The binder covers a highly charged surface of a DUF503 domain-containing protein from Myxococcota, where acidic side chains on helices lie beside a strand bearing valines and a lysine, and beside loops bearing arginines. It is an antibody Fv, with its heavy chain (HC) and light chain (LC) each numbered sequentially; residues without a chain label are the target's. Every structure and outcome here comes from computational prediction of the complex, and none is measured.

Target sequence: MIQRFCFVKLRDDEVATRGELAELLHAQLTSAGADAVIGLPADDSAARWDLSIVITAASLEAWNALAMLPAMTGVFDELAARSEVVKAWTFDAIR

Starting design: VH: QVQLQQSGAELVKPGASVKLSCKASGYTSPNFYIYWVKQRPGQGLEWIGEIKMSKGTTNFNEKFKSKATLTVDKSSSTAYMQLSSLTSEDSAVYYCTRFGSRAYWGQGTLVTVSA VL: DIQMTQSPASLSVSVGETVTITCRASENIDEYLAWYQQKQGKSPQLLVYAADQLGDGVPSRFSGSGSGTQYSLKINSLQSEDFGSYYCQHYRGKTLTFGGGTKLEIK

Co-folded model of the target and the binder:
């Protein structure tokens, strides 16, 4: 089981509407075939970030195939254009 | 698939103005910024300013606030930069670019200011 | 205004060597830093953003690191297509500043 973690700092003028963006991202990722969970900061421990995205895939091969889809690259390209920072890492879930 | 196509080279006289264009294509939403960058021959890169395609809001390098005007035509997905009161110091290649994990750069527009 | 000091200004190296280019910011830029490559007569292209995030399609021999005021671009096992100019750029706050550039030449 693969988990792809993404953390996003939006540009200042995008922050006020981040809730709407989170709903849009969830719809777009789901439409592209991704199993995604979108988060907003719950407390000050997440204060650097405006959004979190966790995508689950059955294997690294499945994740790589999904990530290469035009719908997926389009979603992340548009997200990057509205963001100051997007950081992402891929983990193999143990438990 | 995202492309930034810039207008052609300009040869202009000192004191004139010039308007450069940057047409964006291959994207699904206008919620992004176009940055403008200056590069004089044999020199490094200087940021001029930015414009949000959807809203036309701008932010400038203070050095260029009186030199450059940025606008957008939403219907044609084209950003514009007007350079005023041209001098030889304005002779350069001017790039438009879209920042992000896949930064896209236009091909550049050469502006030559000559008497 | 945040000043960017990039070093070295030029570097002569052979294919297969490892190269490190550095940028120092005059104040903390919180990893809001990008690296670009520009080949002669071409537009710049993104290598790294957010200090350590590799741009799409960029070879894994490139890597970025750093925090605070000190940042580095590393090129492992240099290839012939890697020669050209390299620029760092901060984008913290309302301003953006490029470093002075590093010209990477074949030895």
């Amino acid at each position: 089981m693969i988990q792809r973690f993404c953390f996003v700092k939006l540009r200042d003028d995008e922050v006020a509407t981040r809730g709407e963006l989170a709903e849009l991202l969830h719809a777009q990722l789901t439409s592209a075939g991704a199993d995604a969970v979108i988060g907003l900061p719950a407390d000050d421990s997440a204060a650097r970030w405006d959004l979190s995205i966790v995508i689950t895939a059955a294997s690294l091969e499945a994740w790589n195939a999904l990530a290469m889809l035009p719908a997926m690259t389009g979603v992340f390209d548009e997200l990057a254009a509205r963001s100051e920072v997007v950081k992402a890492w891929t983990f193999d879930a143990i438990r | 698939q995202v492309q930034l196509q810039q207008s052609g080279a300009e040869l202009v006289k000192p004191g004139a103005s010039v308007k450069l264009s940057c047409k964006a294509s291959g994207y699904t939403s206008p919620n992004f910024y176009i940055y403008w960058v200056k590069q004089r021959p044999g020199q490094g890169l200087e940021w001029i300013g930015e414009i949000k395609m959807s809203k036309g809001t701008t932010n400038f390098n203070e050095k260029f606030k009186s030199k450059a005007t940025l606008t957008v035509d939403k219907s044609s997905s084209t950003a514009y930069m007007q350079l005023s009161s041209l001098t030889s110091e304005d002779s350069a290649v001017y790039y438009c670019t879209r920042f992000g994990s896949r930064a896209y750069w236009g091909q550049g527009t050469l502006v030559t200011v000559s008497a | 205004d945040i000043q960017m000091t990039q070093s070295p200004a030029s570097l002569s190296v052979s294919v297969g060597e490892t190269v490190t280019i550095t940028c120092r910011a005059s104040e903390n830029i919180d990893e809001y830093l990008a690296w670009y490559q520009q080949k002669q007569g071409k537009s710049p292209q993104l290598l790294v953003y957010a200090a350590d995030q590799l741009g799409d399609g960029v070879p894994s021999r490139f890597s970025g690191s750093g925090s605070g005021t000190q940042y580095s671009l590393k090129i492992n096992s240099l290839q012939s297509e890697d020669f050209g100019s390299y620029y760092c750029q901060h984008y913290r706050g309302k301003t953006l500043t490029f470093g002075g550039g590093t010209k990477l030449e074949i030895k």

The first round applies HC F32E + LC Q53N to the starting design. HC Phe32 only grazes Ala81, whereas LC Gln53 lies against Lys87 and hydrogen-bonds to the backbone of Ala88. The variant ranks worse. It yields no reliable pose; the shorter asparagine may fall short of the strand, or the glutamate may be repelled by the acidic helix.

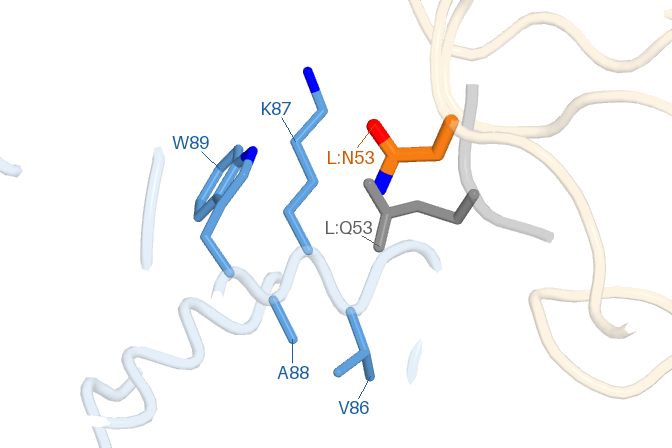
LC Q53N beside target Lys87 and Ala88, with the old side chain in gray, the new one in orange and target residues in blue. Each close-up shows one of several predicted models, with close polar atoms joined by dashes; the description keeps to bonds found in a majority of the models.

Round 2, HC Y27W + LC D52P, replaces a tyrosine that brushes Glu78 and an aspartate that forms a salt bridge with Lys87. Predicted binding is weaker. The complex cannot be modelled with confidence, perhaps because proline removes the charge and constrains CDR-L2, though the bulkier tryptophan may contribute.

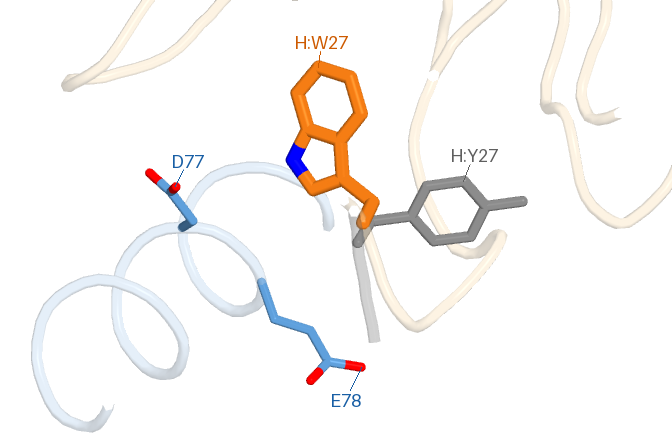
HC Y27W with target Asp77 and Glu78.

In round 3, LC Y49H changes a framework tyrosine that rests on Val86. The result is a large predicted gain, and this design becomes the running best. The histidine makes only slight contact with Val86, and LC Tyr91 loses its hydrogen bond to the Glu84 backbone. A smaller ring may fit more easily against the strand, but the contacts do not explain the gain.

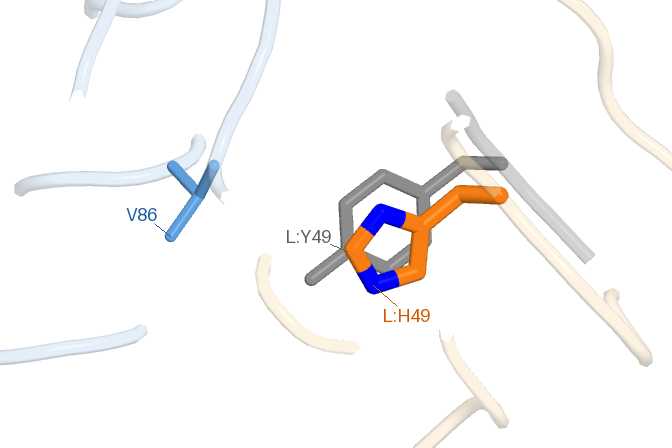
LC Y49H next to target Val86.

Round 4 combines HC K52I + LC D52Y. The lysine forms salt bridges with Asp13 and Glu14, and the aspartate forms one with Lys87. This pair is computed to be strongly unfavorable. No dependable pose emerges, plausibly because uncharged side chains now face charged residues at two separate sites.

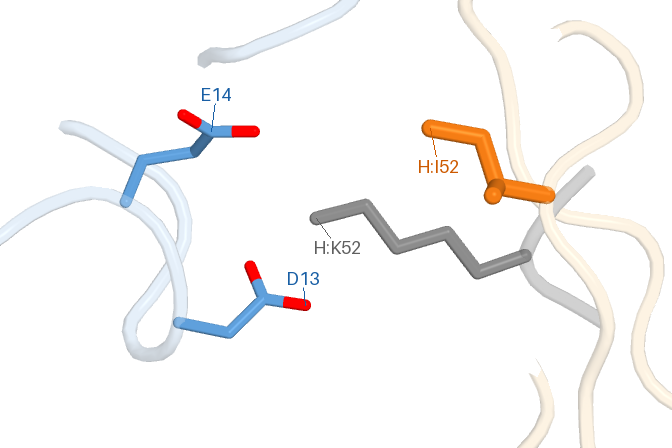
HC K52I with target Asp13 and Glu14.

HC Y33I + HC Y104R follows in round 5. HC Tyr33 lies against Arg11 and hydrogen-bonds to Asp13, while HC Tyr104 both touches and hydrogen-bonds to Asp77. The design ranks far worse, and its placement is uncertain. Each tyrosine offers a flat ring together with a hydroxyl, a combination that may matter at either site and that neither replacement supplies.

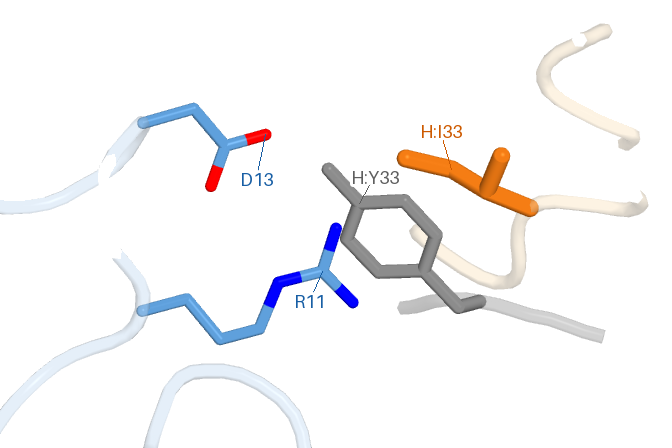
HC Y33I with target Arg11 and Asp13.

Round 6 makes the single mutation HC S101D in CDR-H3, where the serine sits against Asp77 and hydrogen-bonds to it through both backbone and side chain. The variant is predicted to bind more weakly. The aspartate loses these contacts and merely skims Ala80 and Val86, probably because a carboxylate repels Asp77 where a hydroxyl could donate a hydrogen bond.

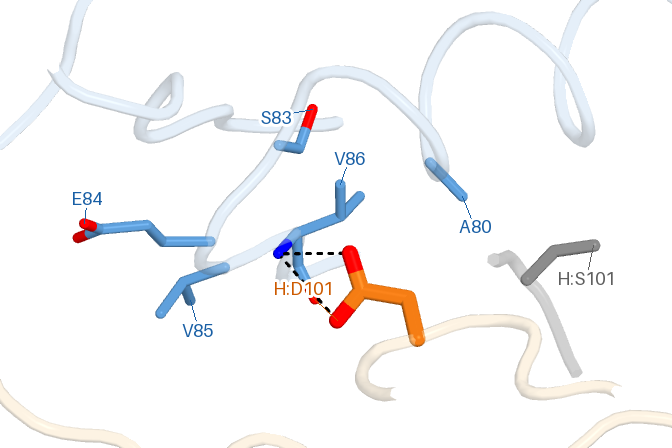
HC S101D near target Ala80 and Val86, with the old binder laid onto the new pose.

In round 7, HC K52Y replaces the lysine that pairs with Asp13 and Glu14. The outcome is a predicted loss. The tyrosine leans on Asp13 and hydrogen-bonds to Glu14, while LC Glu31 and LC Gln53 gain packing against Lys87 and Ala88, respectively. These contacts apparently cannot make up for removing a positive charge beside two carboxylates.

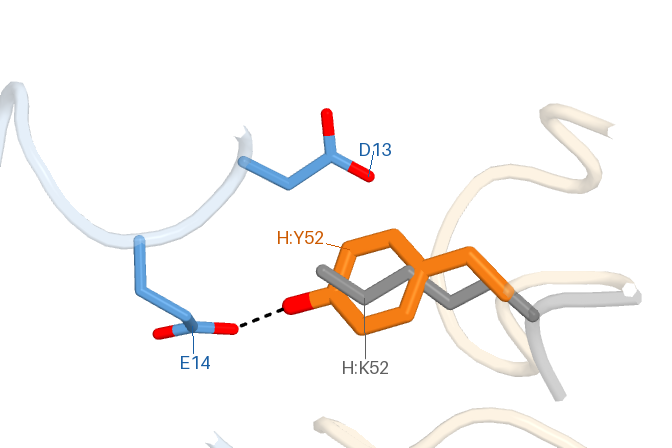
HC K52Y with target Asp13 and Glu14.

Round 8, HC E50N + LC D52V, exchanges two acidic residues that form salt bridges with Arg11 and Lys87, respectively. Predicted binding is much weaker. The model finds no trustworthy arrangement, and the likely cause is that two basic target residues each lose a counter-charge, although the two effects cannot be separated.

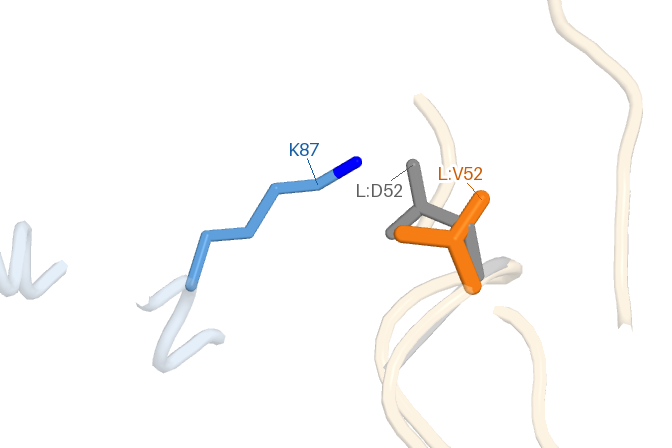
LC D52V beside target Lys87, with the variant laid onto the earlier design's pose.

Round 9 alters CDR-L3 with LC Y91D + LC R92Y. The tyrosine by now only grazes Glu84, and the arginine has no consistent target contact. The pair ranks far better and joins LC Y49H in the running best. LC Asp91 sits close to the like-charged Glu84, LC Tyr92 makes no steady contact, and LC Tyr32 loses its hydrogen bond to Glu84, so the local contacts do not account for the result. Elsewhere, HC Val2 now packs against Asp77, and HC Tyr27 against Asp77 and Glu78. Closer seating on that helix may be responsible, but neither mutation can be credited alone.

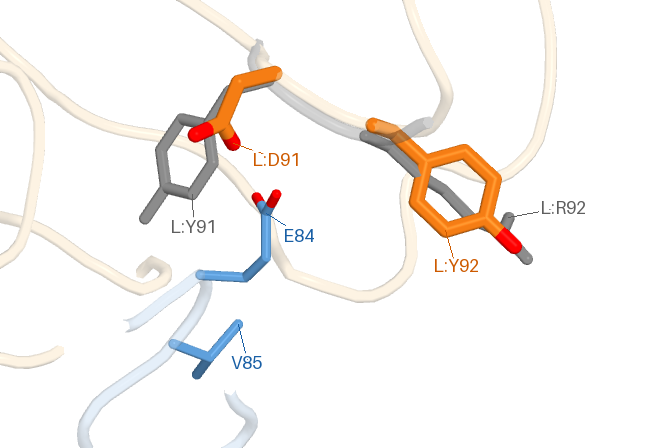
LC Y91D + LC R92Y with target Glu84 and Val85.

In round 10, LC A50I + LC D52T changes two partners of Lys87: the alanine touches it and hydrogen-bonds to it through the binder's backbone, and the aspartate pairs with its charge. A large predicted loss follows. No pose is well defined; isoleucine may crowd the lysine, and threonine cannot preserve the salt bridge.

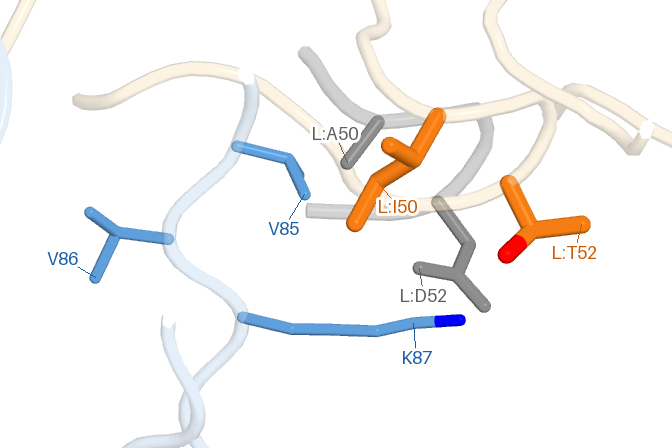
LC A50I + LC D52T with target Val85, Val86 and Lys87.

Round 11 introduces LC Q53R at the glutamine that lies along Lys87 and bonds to the Ala88 backbone. The mutation is computed to be highly unfavorable. The binder has no reliable placement, possibly because a longer, positive side chain beside Lys87 is repelled and cannot reproduce the amide's hydrogen bond.

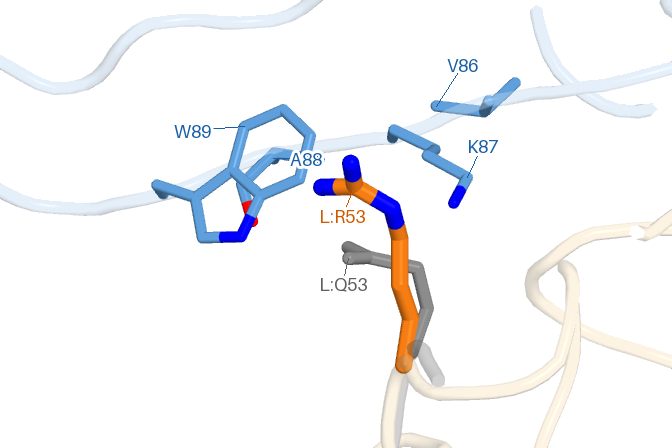
LC Q53R near target Lys87 and Ala88, with the variant laid onto the earlier design's pose.

LC I29V, in round 12, shortens a CDR-L1 residue that has no lasting contact with the target. The design ranks about the same, and the running best is retained. Valine makes no steady contact either, which fits a conservative change outside the interface.

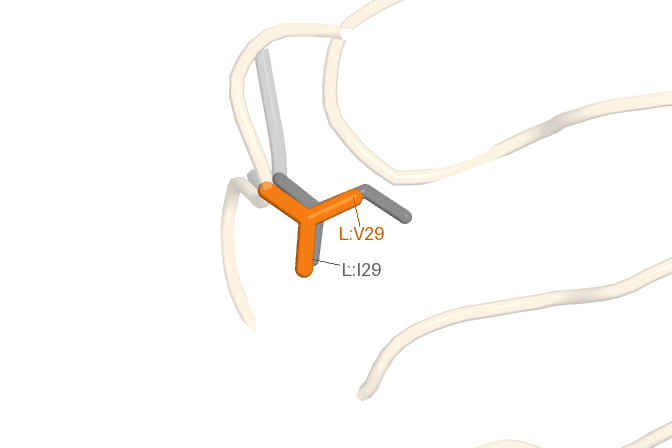
LC I29V, with no target residue near enough to draw.

Round 13 pairs HC Y27P + LC Q53I. The tyrosine now lies across Asp77, Glu78 and Ala81, and the glutamine still contacts Lys87 and the Ala88 backbone. This variant is predicted to bind far more weakly. Its pose is unresolved, but proline lacks the broad aromatic surface and isoleucine has no side-chain hydrogen-bonding group, so either could be responsible.

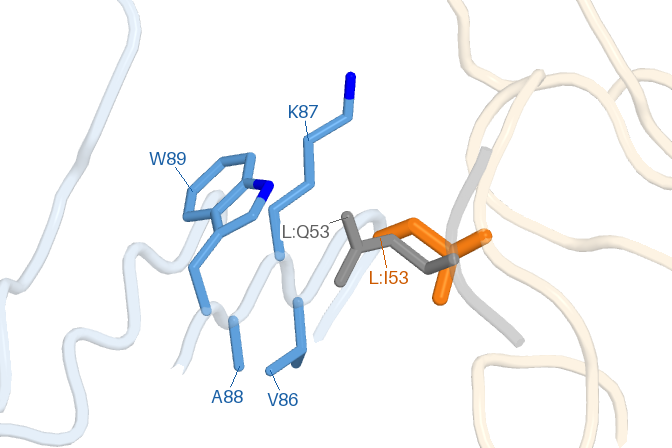
LC Q53I with the target strand from Val86 to Trp89.

Round 14 tests LC T95P at a CDR-L3 threonine without a stable target contact. Predicted binding is essentially unchanged, and the running best stays as it is. The proline likewise makes no steady contact, and although LC Lys94 comes near the like-charged Arg11, there is no evident net cost.

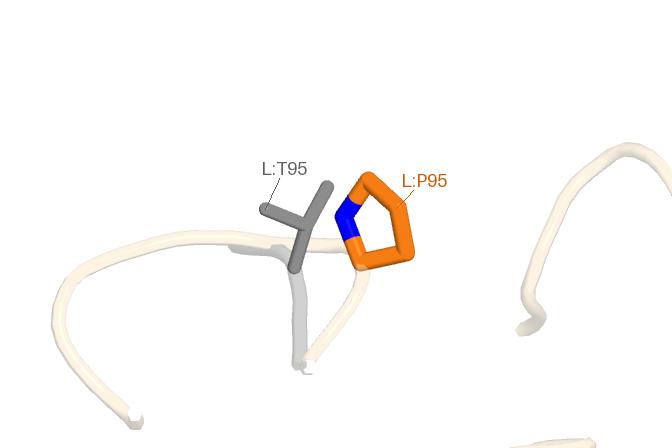
LC T95P, with no target residue near enough to draw.

In round 15, LC D91W + LC T95P replaces the aspartate next to Glu84 along with the same non-contacting threonine. The design ranks better and becomes the running best. LC Trp91 packs against Glu84 and hydrogen-bonds to its backbone, while LC Lys94 again approaches Arg11. Since the proline alone makes little difference, the tryptophan probably supplies the gain by exchanging charge repulsion for a broad ring and a hydrogen-bond donor.

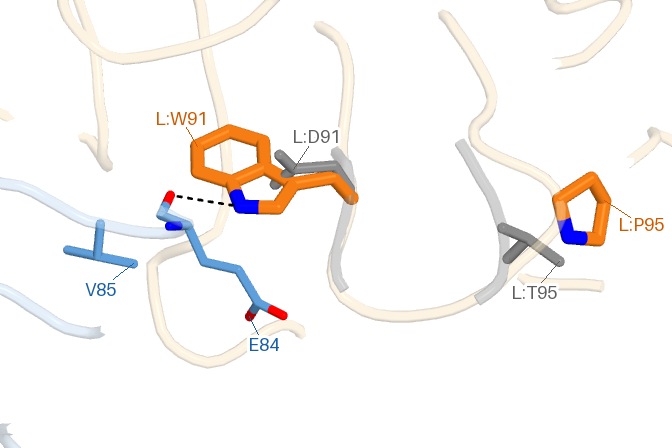
LC D91W + LC T95P with target Glu84 and Val85.

Round 16 applies HC S29D + LC D30S to a serine that lightly touches Glu78 and Arg82 and an aspartate that forms a salt bridge with Arg48. The variant ranks far worse. The pose shifts: HC Asp29 pairs with Arg11, LC Ser30 has no steady partner, and HC Val2 and HC Tyr27 lose their packing on the acidic helix. The added charge may push CDR-H1 off that helix just as the Arg48 anchor is released, and the new salt bridge seems not to compensate.

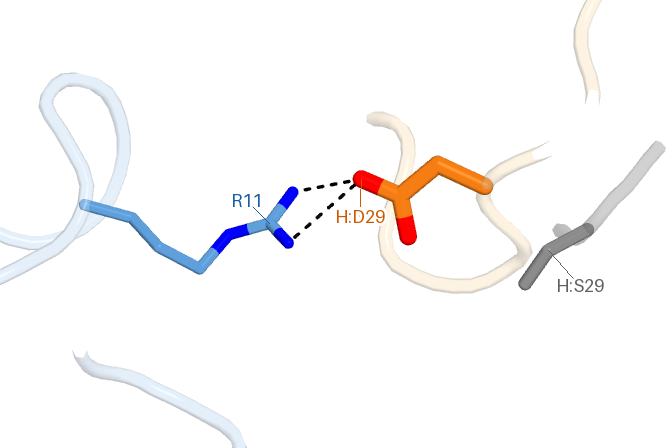
HC S29D and target Arg11, with the old binder laid onto the new pose.

The best design overall is that of round 15, which differs from the start by LC Y49H + LC Y91W + LC R92Y + LC T95P. It ranks far better than the starting design, and its interface is predicted with confidence.

Final design: VH: QVQLQQSGAELVKPGASVKLSCKASGYTSPNFYIYWVKQRPGQGLEWIGEIKMSKGTTNFNEKFKSKATLTVDKSSSTAYMQLSSLTSEDSAVYYCTRFGSRAYWGQGTLVTVSA VL: DIQMTQSPASLSVSVGETVTITCRASENIDEYLAWYQQKQGKSPQLLVHAADQLGDGVPSRFSGSGSGTQYSLKINSLQSEDFGSYYCQHWYGKPLTFGGGTKLEIK

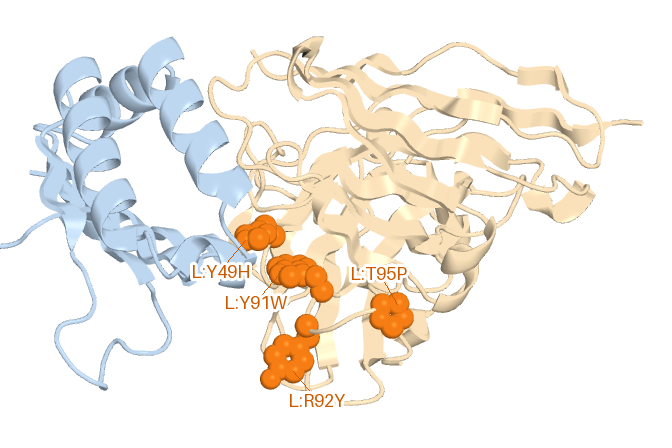
The whole final complex, with the target in pale blue, the binder in pale orange and the side chains that differ from the start as orange spheres.

Taken together, the predictions favor a binder that matches this target's charges site by site. That means a positive side chain at HC 52 for Asp13 and Glu14, and acids at HC 50 for Arg11, LC 30 for Arg48, and LC 31 and LC 52 for Lys87, though only HC 52 is tested in isolation. HC Tyr33 and HC Tyr35 add hydrogen bonds to Asp13 and Arg11, respectively. The helix around Asp77 is held by the charge of HC Arg102 and by packing from HC Val2, HC Tyr27 and HC Tyr104, with a small neutral serine preferred to aspartate at HC 101.

Along the strand, the predictions favor side chains that both pack and hydrogen-bond to the target backbone, as LC Trp91 does at Glu84, LC His49 at Val86 in the final model, and LC Gln53 at Ala88, with the small LC Ala50 beside Lys87. They disfavor removing the charge pairs, replacing LC Gln53, and adding acids to the HC loops that face the acidic helix.